Fitting a helical minibinder to a ribonuclease P protein

A surface that mixes exposed hydrocarbon with basic and polar side chains asks two things of a binder: cover the greasy parts, and avoid burying polar groups without a partner. That was the problem on the protein component of ribonuclease P from the Patescibacteria group, where the site was largely helical, with a loop at one end. All structures and effects described here came from computation, and none from experiment.

The target sequence: MLPRHHRLPLRFFRHQLQKSGRSISTLDLTLYYGSRESPESPSRLAIIISKKLIPSAVKRNLFRRQLQHHLHSLLPTIPVGYDFLILPKPSSLHLNFDQQRESLEKLFSKINTD

The starting binder, 72 residues long: SALDEFYAAMITFLINLDDEELLKMSPEEFRRYGRSLISSMPPEEAREAEEMFGDYFEDFKEAVEEVRKKRQ

The binder's first helix lay across target K59, L62, F63, Q66 and F97, while its fourth met target S56, V58, L62 and R65. Each mutant was made from the best design so far, the incumbent, and compared with it. Mutations always refer to the binder.

The first mutant was I11V+N16V. I11 had packed against target L62 and Q66, while N16 only grazed target L93. The modelled interaction got much weaker, and no reliable pose emerged. Shortening a central side chain may have loosened the packing, but the two mutations could not be separated.

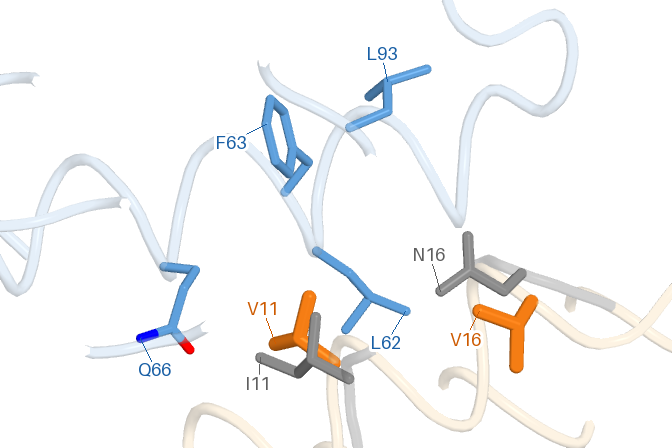
I11V+N16V near target L62, F63, Q66 and L93, with old side chains gray, new ones orange and target residues blue. In every panel, a dashed line is a polar contact in that particular model; only those that persist from model to model count as bonds in the text.

Y7F+E66D altered a tyrosine that brushed target Q66 and a glutamate that lay against target S56 and V58, hydrogen bonding to the serine and the valine's backbone. This mutant was less likely to bind, by the model, and had no dependable pose. Aspartate has less reach and phenylalanine lacks the hydroxyl, but which mattered was unclear.

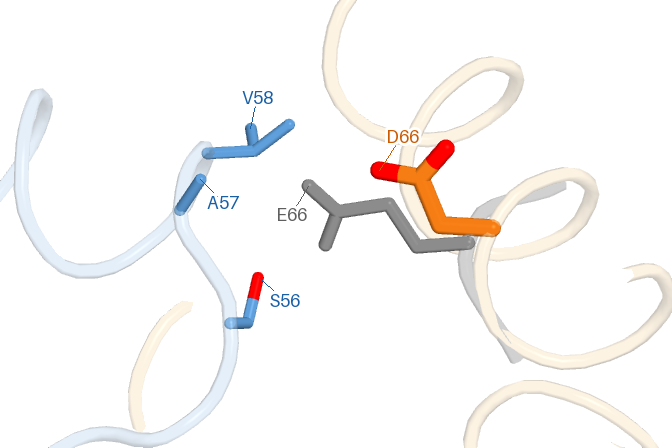
E66D laid onto the earlier design's pose, beside target S56, A57 and V58.

Y7V+I15W changed the same tyrosine along with I15, which rested on target K59 and F63. It was expected to be a much stronger binder and became the incumbent. The pose shifted: V7 packed on target H69 and F97, while W15 covered target I54, K59 and L62 and made a backbone hydrogen bond to K59. Binder L3 and D4 reached target H69, and D4 formed a salt bridge with target R101, although the hydrogen bonds from binder L17 to target K59 and binder E66 to target S56 were lost. Less bulk at one end of the helix and more at the other probably let it seat better.

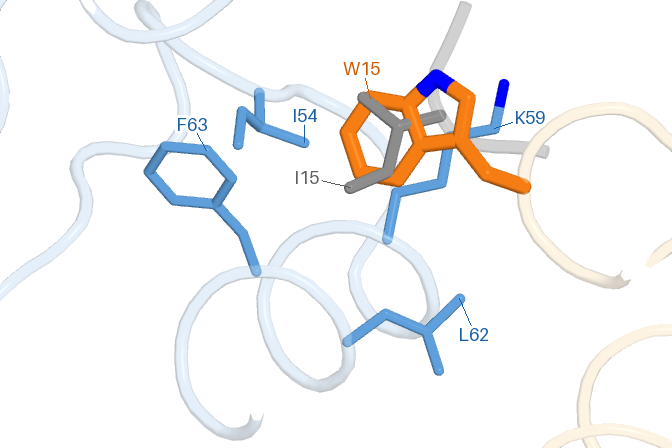
I15W with target I54, K59, L62 and F63.

In L14A+M52F+E62D, the substantial contact belonged to L14, on target L62; M52 and E62 merely skimmed target H69 and V58, respectively. The combination was predicted to weaken binding greatly, and the binder could not be placed with confidence. Uncovering the target's leucine was a plausible cause, though untested alone.

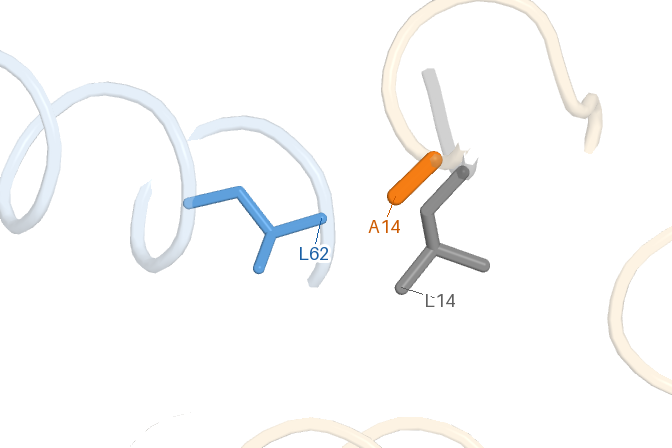
L14A beside target L62.

Next came D4N+I11T+A63I. D4 had engaged target H69, F97 and R101, I11 now lay on target Q66, and A63 sat against target V58. By the model, this mutant was far less likely to bind. With a charge, a hydrophobic side chain and a small residue all replaced, and no trustworthy pose to inspect, the contacts offered no explanation.

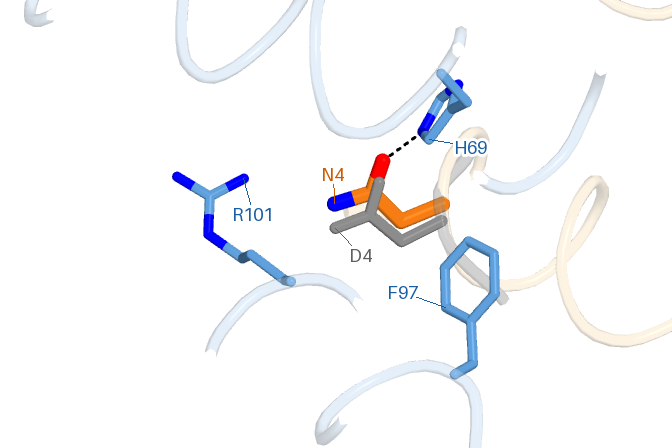
D4N with target H69, F97 and R101.

V7D+M52I+E62D replaced the valine on target H69 and F97, plus the marginal contacts of M52 and E62. The modelled interaction became far weaker, again without a convincing pose. A carboxylate is costly to strip of water and press against a phenyl ring, so V7D was the natural suspect, although it did not come alone.

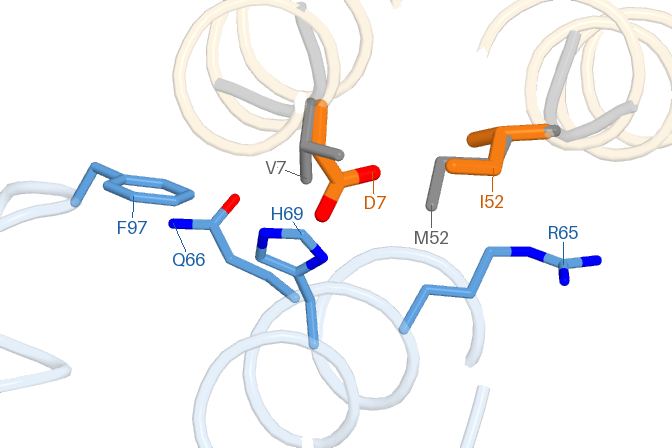
V7D+M52I laid onto the earlier design's pose, near target R65, Q66, H69 and F97.

L3S+D4E concerned the start of the first helix, where L3 packed on target H69 and D4 hydrogen bonded to it. A much weaker binder was expected. S3 scarcely reached the histidine, and E4 leaned on it without the hydrogen bond, the packing on target F97 or the salt bridge to target R101. Keeping the charge was apparently no substitute for keeping the geometry.

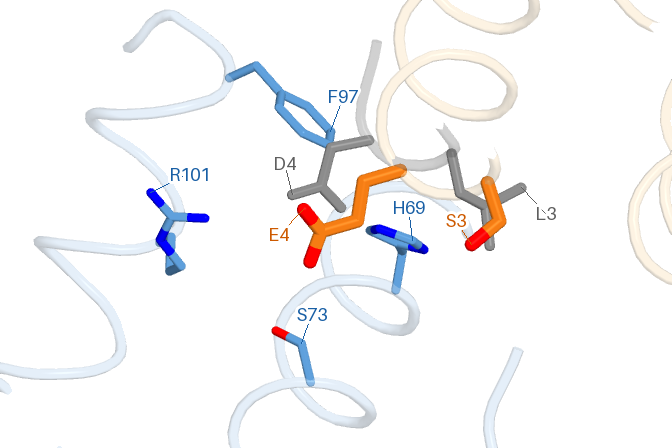
L3S+D4E with target H69, S73, F97 and R101.

D4N+I11T revisited the aspartate amid target H69, F97 and R101 and the isoleucine on target Q66. The pair was predicted to strengthen binding and was carried forward. N4 kept the hydrogen bond to H69 and the packing on F97, and T11 added a hydrogen bond to Q66 while still packing on it. Threonine may suit a position facing an amide, since it offers both a methyl and a hydroxyl. The gain came despite losing salt bridges from binder D4 to target R101 and binder D55 to target R65. The earlier triple mutant differed only by A63I, which pinned that setback on adding the isoleucine.

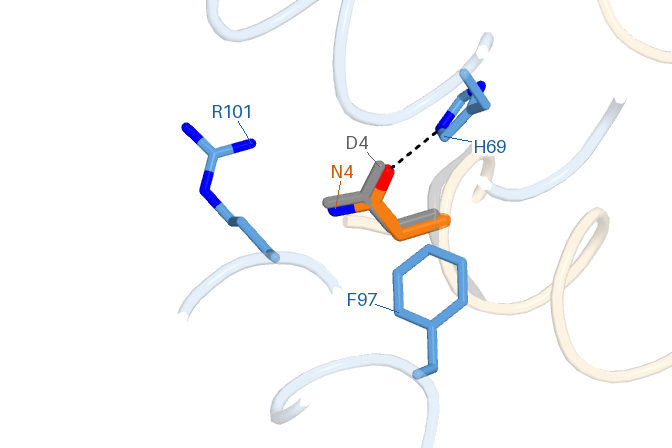
D4N beside target H69, F97 and R101.

A8G+W15L+A63I changed the alanines on target F97 and V58 and the tryptophan spanning target I54, K59 and L62. The modelled interaction weakened sharply. G8 hardly touched F97, L15 lost I54, and binder L3 and N4 gave up their packing on target H69 and F97, respectively. I63 did reach both V58 and K59, but the first helix seemed to have lost its grip at both ends.

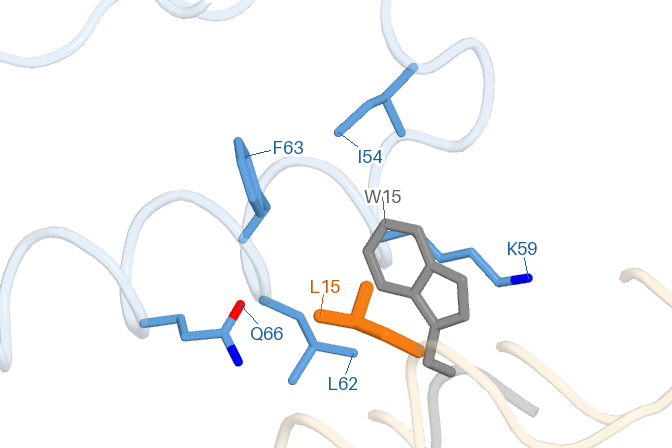
W15L with target I54, K59, L62, F63 and Q66.

In N16H+E62G+A63L, N16 had no steady partner, while E62 and A63 both packed on target V58. This mutant was more likely to bind, by the model, and took over as incumbent. H16 remained without a steady contact and G62 barely met V58, but L63 lay on both V58 and target K59. Binder E66 regained its hydrogen bond to target S56, and W15 traded target L62 for F63. Leucine, lacking isoleucine's branch near the backbone, may fit this helical position more easily, though the accompanying mutations could share the credit.

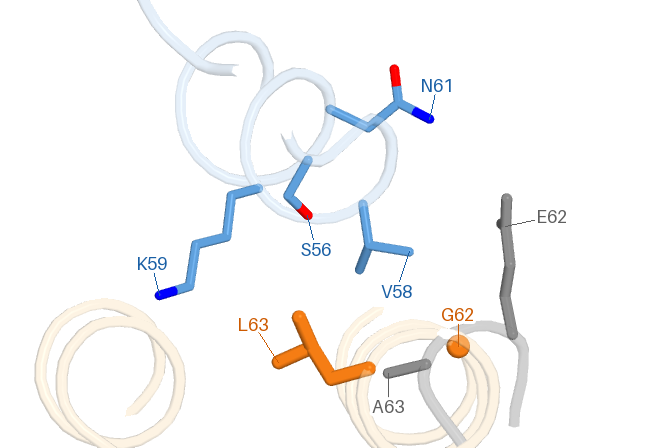
E62G+A63L with target S56, V58, K59 and N61.

T11L+Y56F+L63E changed the threonine bonded to target Q66, the tyrosine on target L62 and the leucine on target V58 and K59. It was expected to be a far weaker binder, and no credible pose was found. Leucine cannot make threonine's hydrogen bond, and a glutamate, even near a lysine, is probably poor cover for a valine.

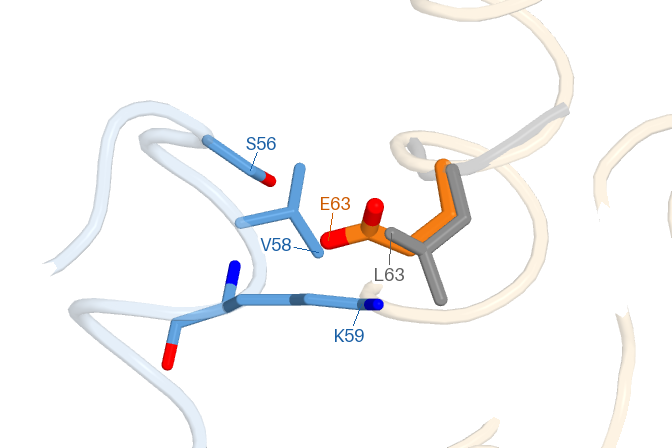
L63E laid onto the earlier design's pose, near target S56, V58 and K59.

V7M+W15Y+E66Q involved V7 on target H69 and F97, W15 on target I54, K59 and F63, and E66, which now hydrogen bonded to target S56 and the backbone of A57 and V58. Predicted binding weakened greatly. M7 kept the valine's partners, but Y15 held only K59 and Q66 of the binder held only S56. The smaller ring presumably could not span the patch, and an amide is a poorer partner than a carboxylate for backbone NH groups.

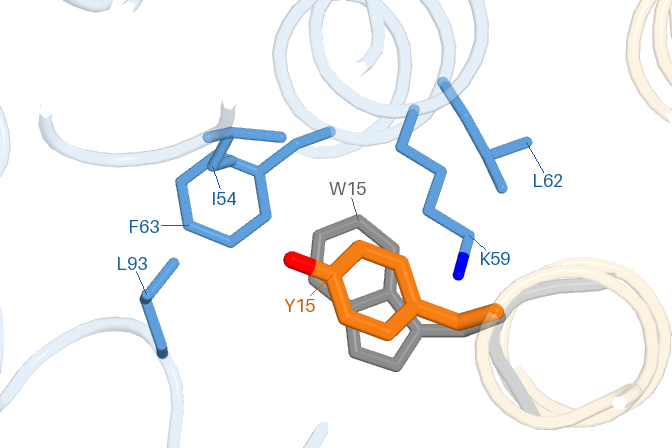
W15Y with target I54, K59, L62, F63 and L93.

A8S+E66D altered the alanine on target F97 and that same hydrogen-bonding glutamate. The modelled interaction was essentially unchanged, and the incumbent stayed. S8 still packed on F97, whereas D66 lost the hydrogen bonds and only brushed target S56 and V58. Unless the serine compensated, those bonds were worth less than they looked.

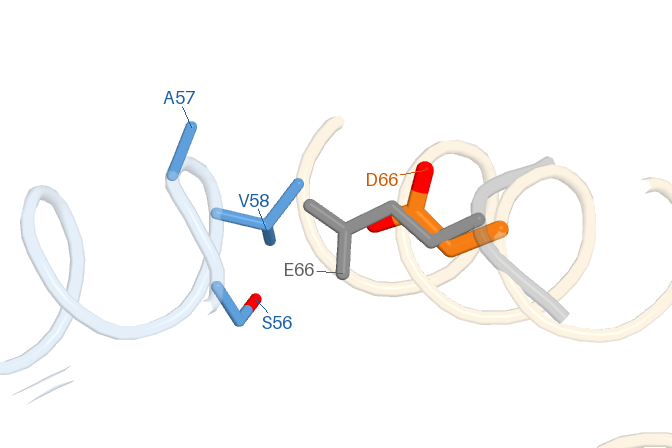
E66D beside target S56, A57 and V58.

N4Q+E66N lengthened the asparagine that met target H69 and F97 and shortened the glutamate at target S56. The model made this mutant much less likely to bind. Q4 packed on H69 but lost the hydrogen bond and F97, much as glutamate had, and N66 barely reached target S56 and V58. Since aspartate had been tolerated with a similar retreat, suspicion fell on the extra length at binder position 4, though losing the charge at 66 may also have counted.

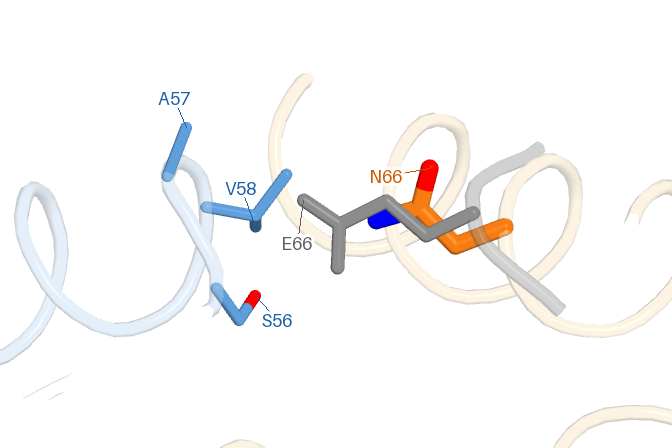
E66N beside target S56, A57 and V58.

T11R+W15E put charges in place of the threonine on target L62 and Q66 and the tryptophan on target I54, K59 and F63. This was predicted to weaken binding severely. R11 packed on F63 and hydrogen bonded to Q66 and the backbone of target L95, but E15 made only glancing contacts. The new polar bonds probably could not repay the loss of the indole's broad hydrophobic cover.

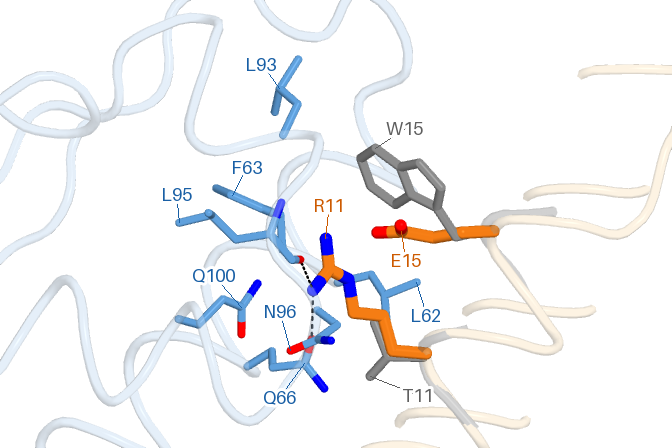
T11R+W15E with target L62, F63, Q66, L93, L95, N96 and Q100.

N4H+A8I+E66F enlarged the residues facing target H69 and F97 and replaced the glutamate at target S56 with a ring. The modelled interaction got much weaker, with no reliable pose. Crowding near F97 and a phenyl group facing polar backbone were both possible causes.

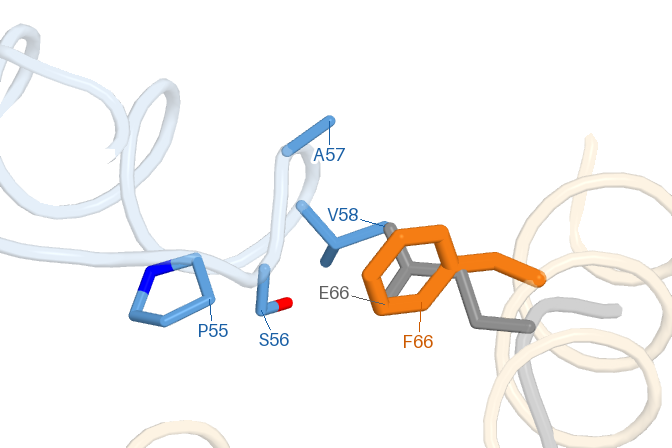
E66F with target P55, S56, A57 and V58.

The best design overall therefore carried D4N+Y7V+I11T+I15W+N16H+E62G+A63L. It had a confidently predicted interface and was expected to be a much stronger binder than the start.

Its sequence: SALNEFVAAMTTFLWHLDDEELLKMSPEEFRRYGRSLISSMPPEEAREAEEMFGDYFEDFKGLVEEVRKKRQ

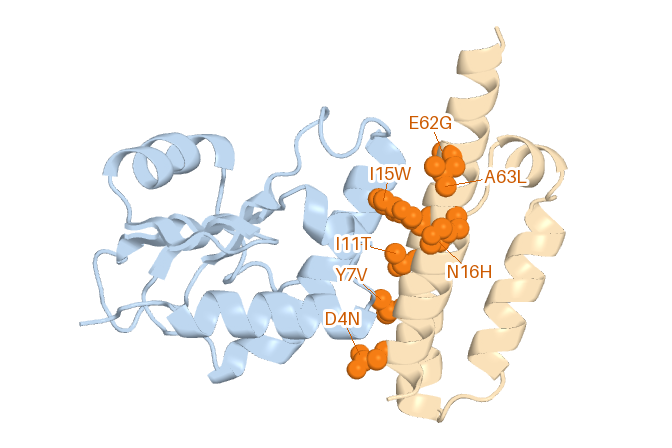
The final complex, with the target pale blue, the binder pale orange and side chains that differ from the start as orange spheres.

For this target, the predictions favor a first helix with compact side chains at one end and a broad aromatic at the other, although mutations always came in groups and single assignments remain inferences. Target H69 and F97 were best met by leucine at binder position 3, a short hydrogen-bonding residue such as asparagine at 4, valine at 7, and alanine or serine at 8. Threonine at 11 paired with target Q66, L14 covered target L62, and tryptophan at 15 spanned target I54, K59 and F63. On the binder's fourth helix, the favored arrangement put Y56 on target L62, D59 in a salt bridge with target R65, leucine at 63 on target V58 and K59, and an acid at 66 near target S56, where length seemed negotiable. The predictions argue against longer side chains at binder position 4, shrinking 3, 14 or 15, isoleucine at 63, and acids on the hydrophobic contacts at 7, 15 and 63.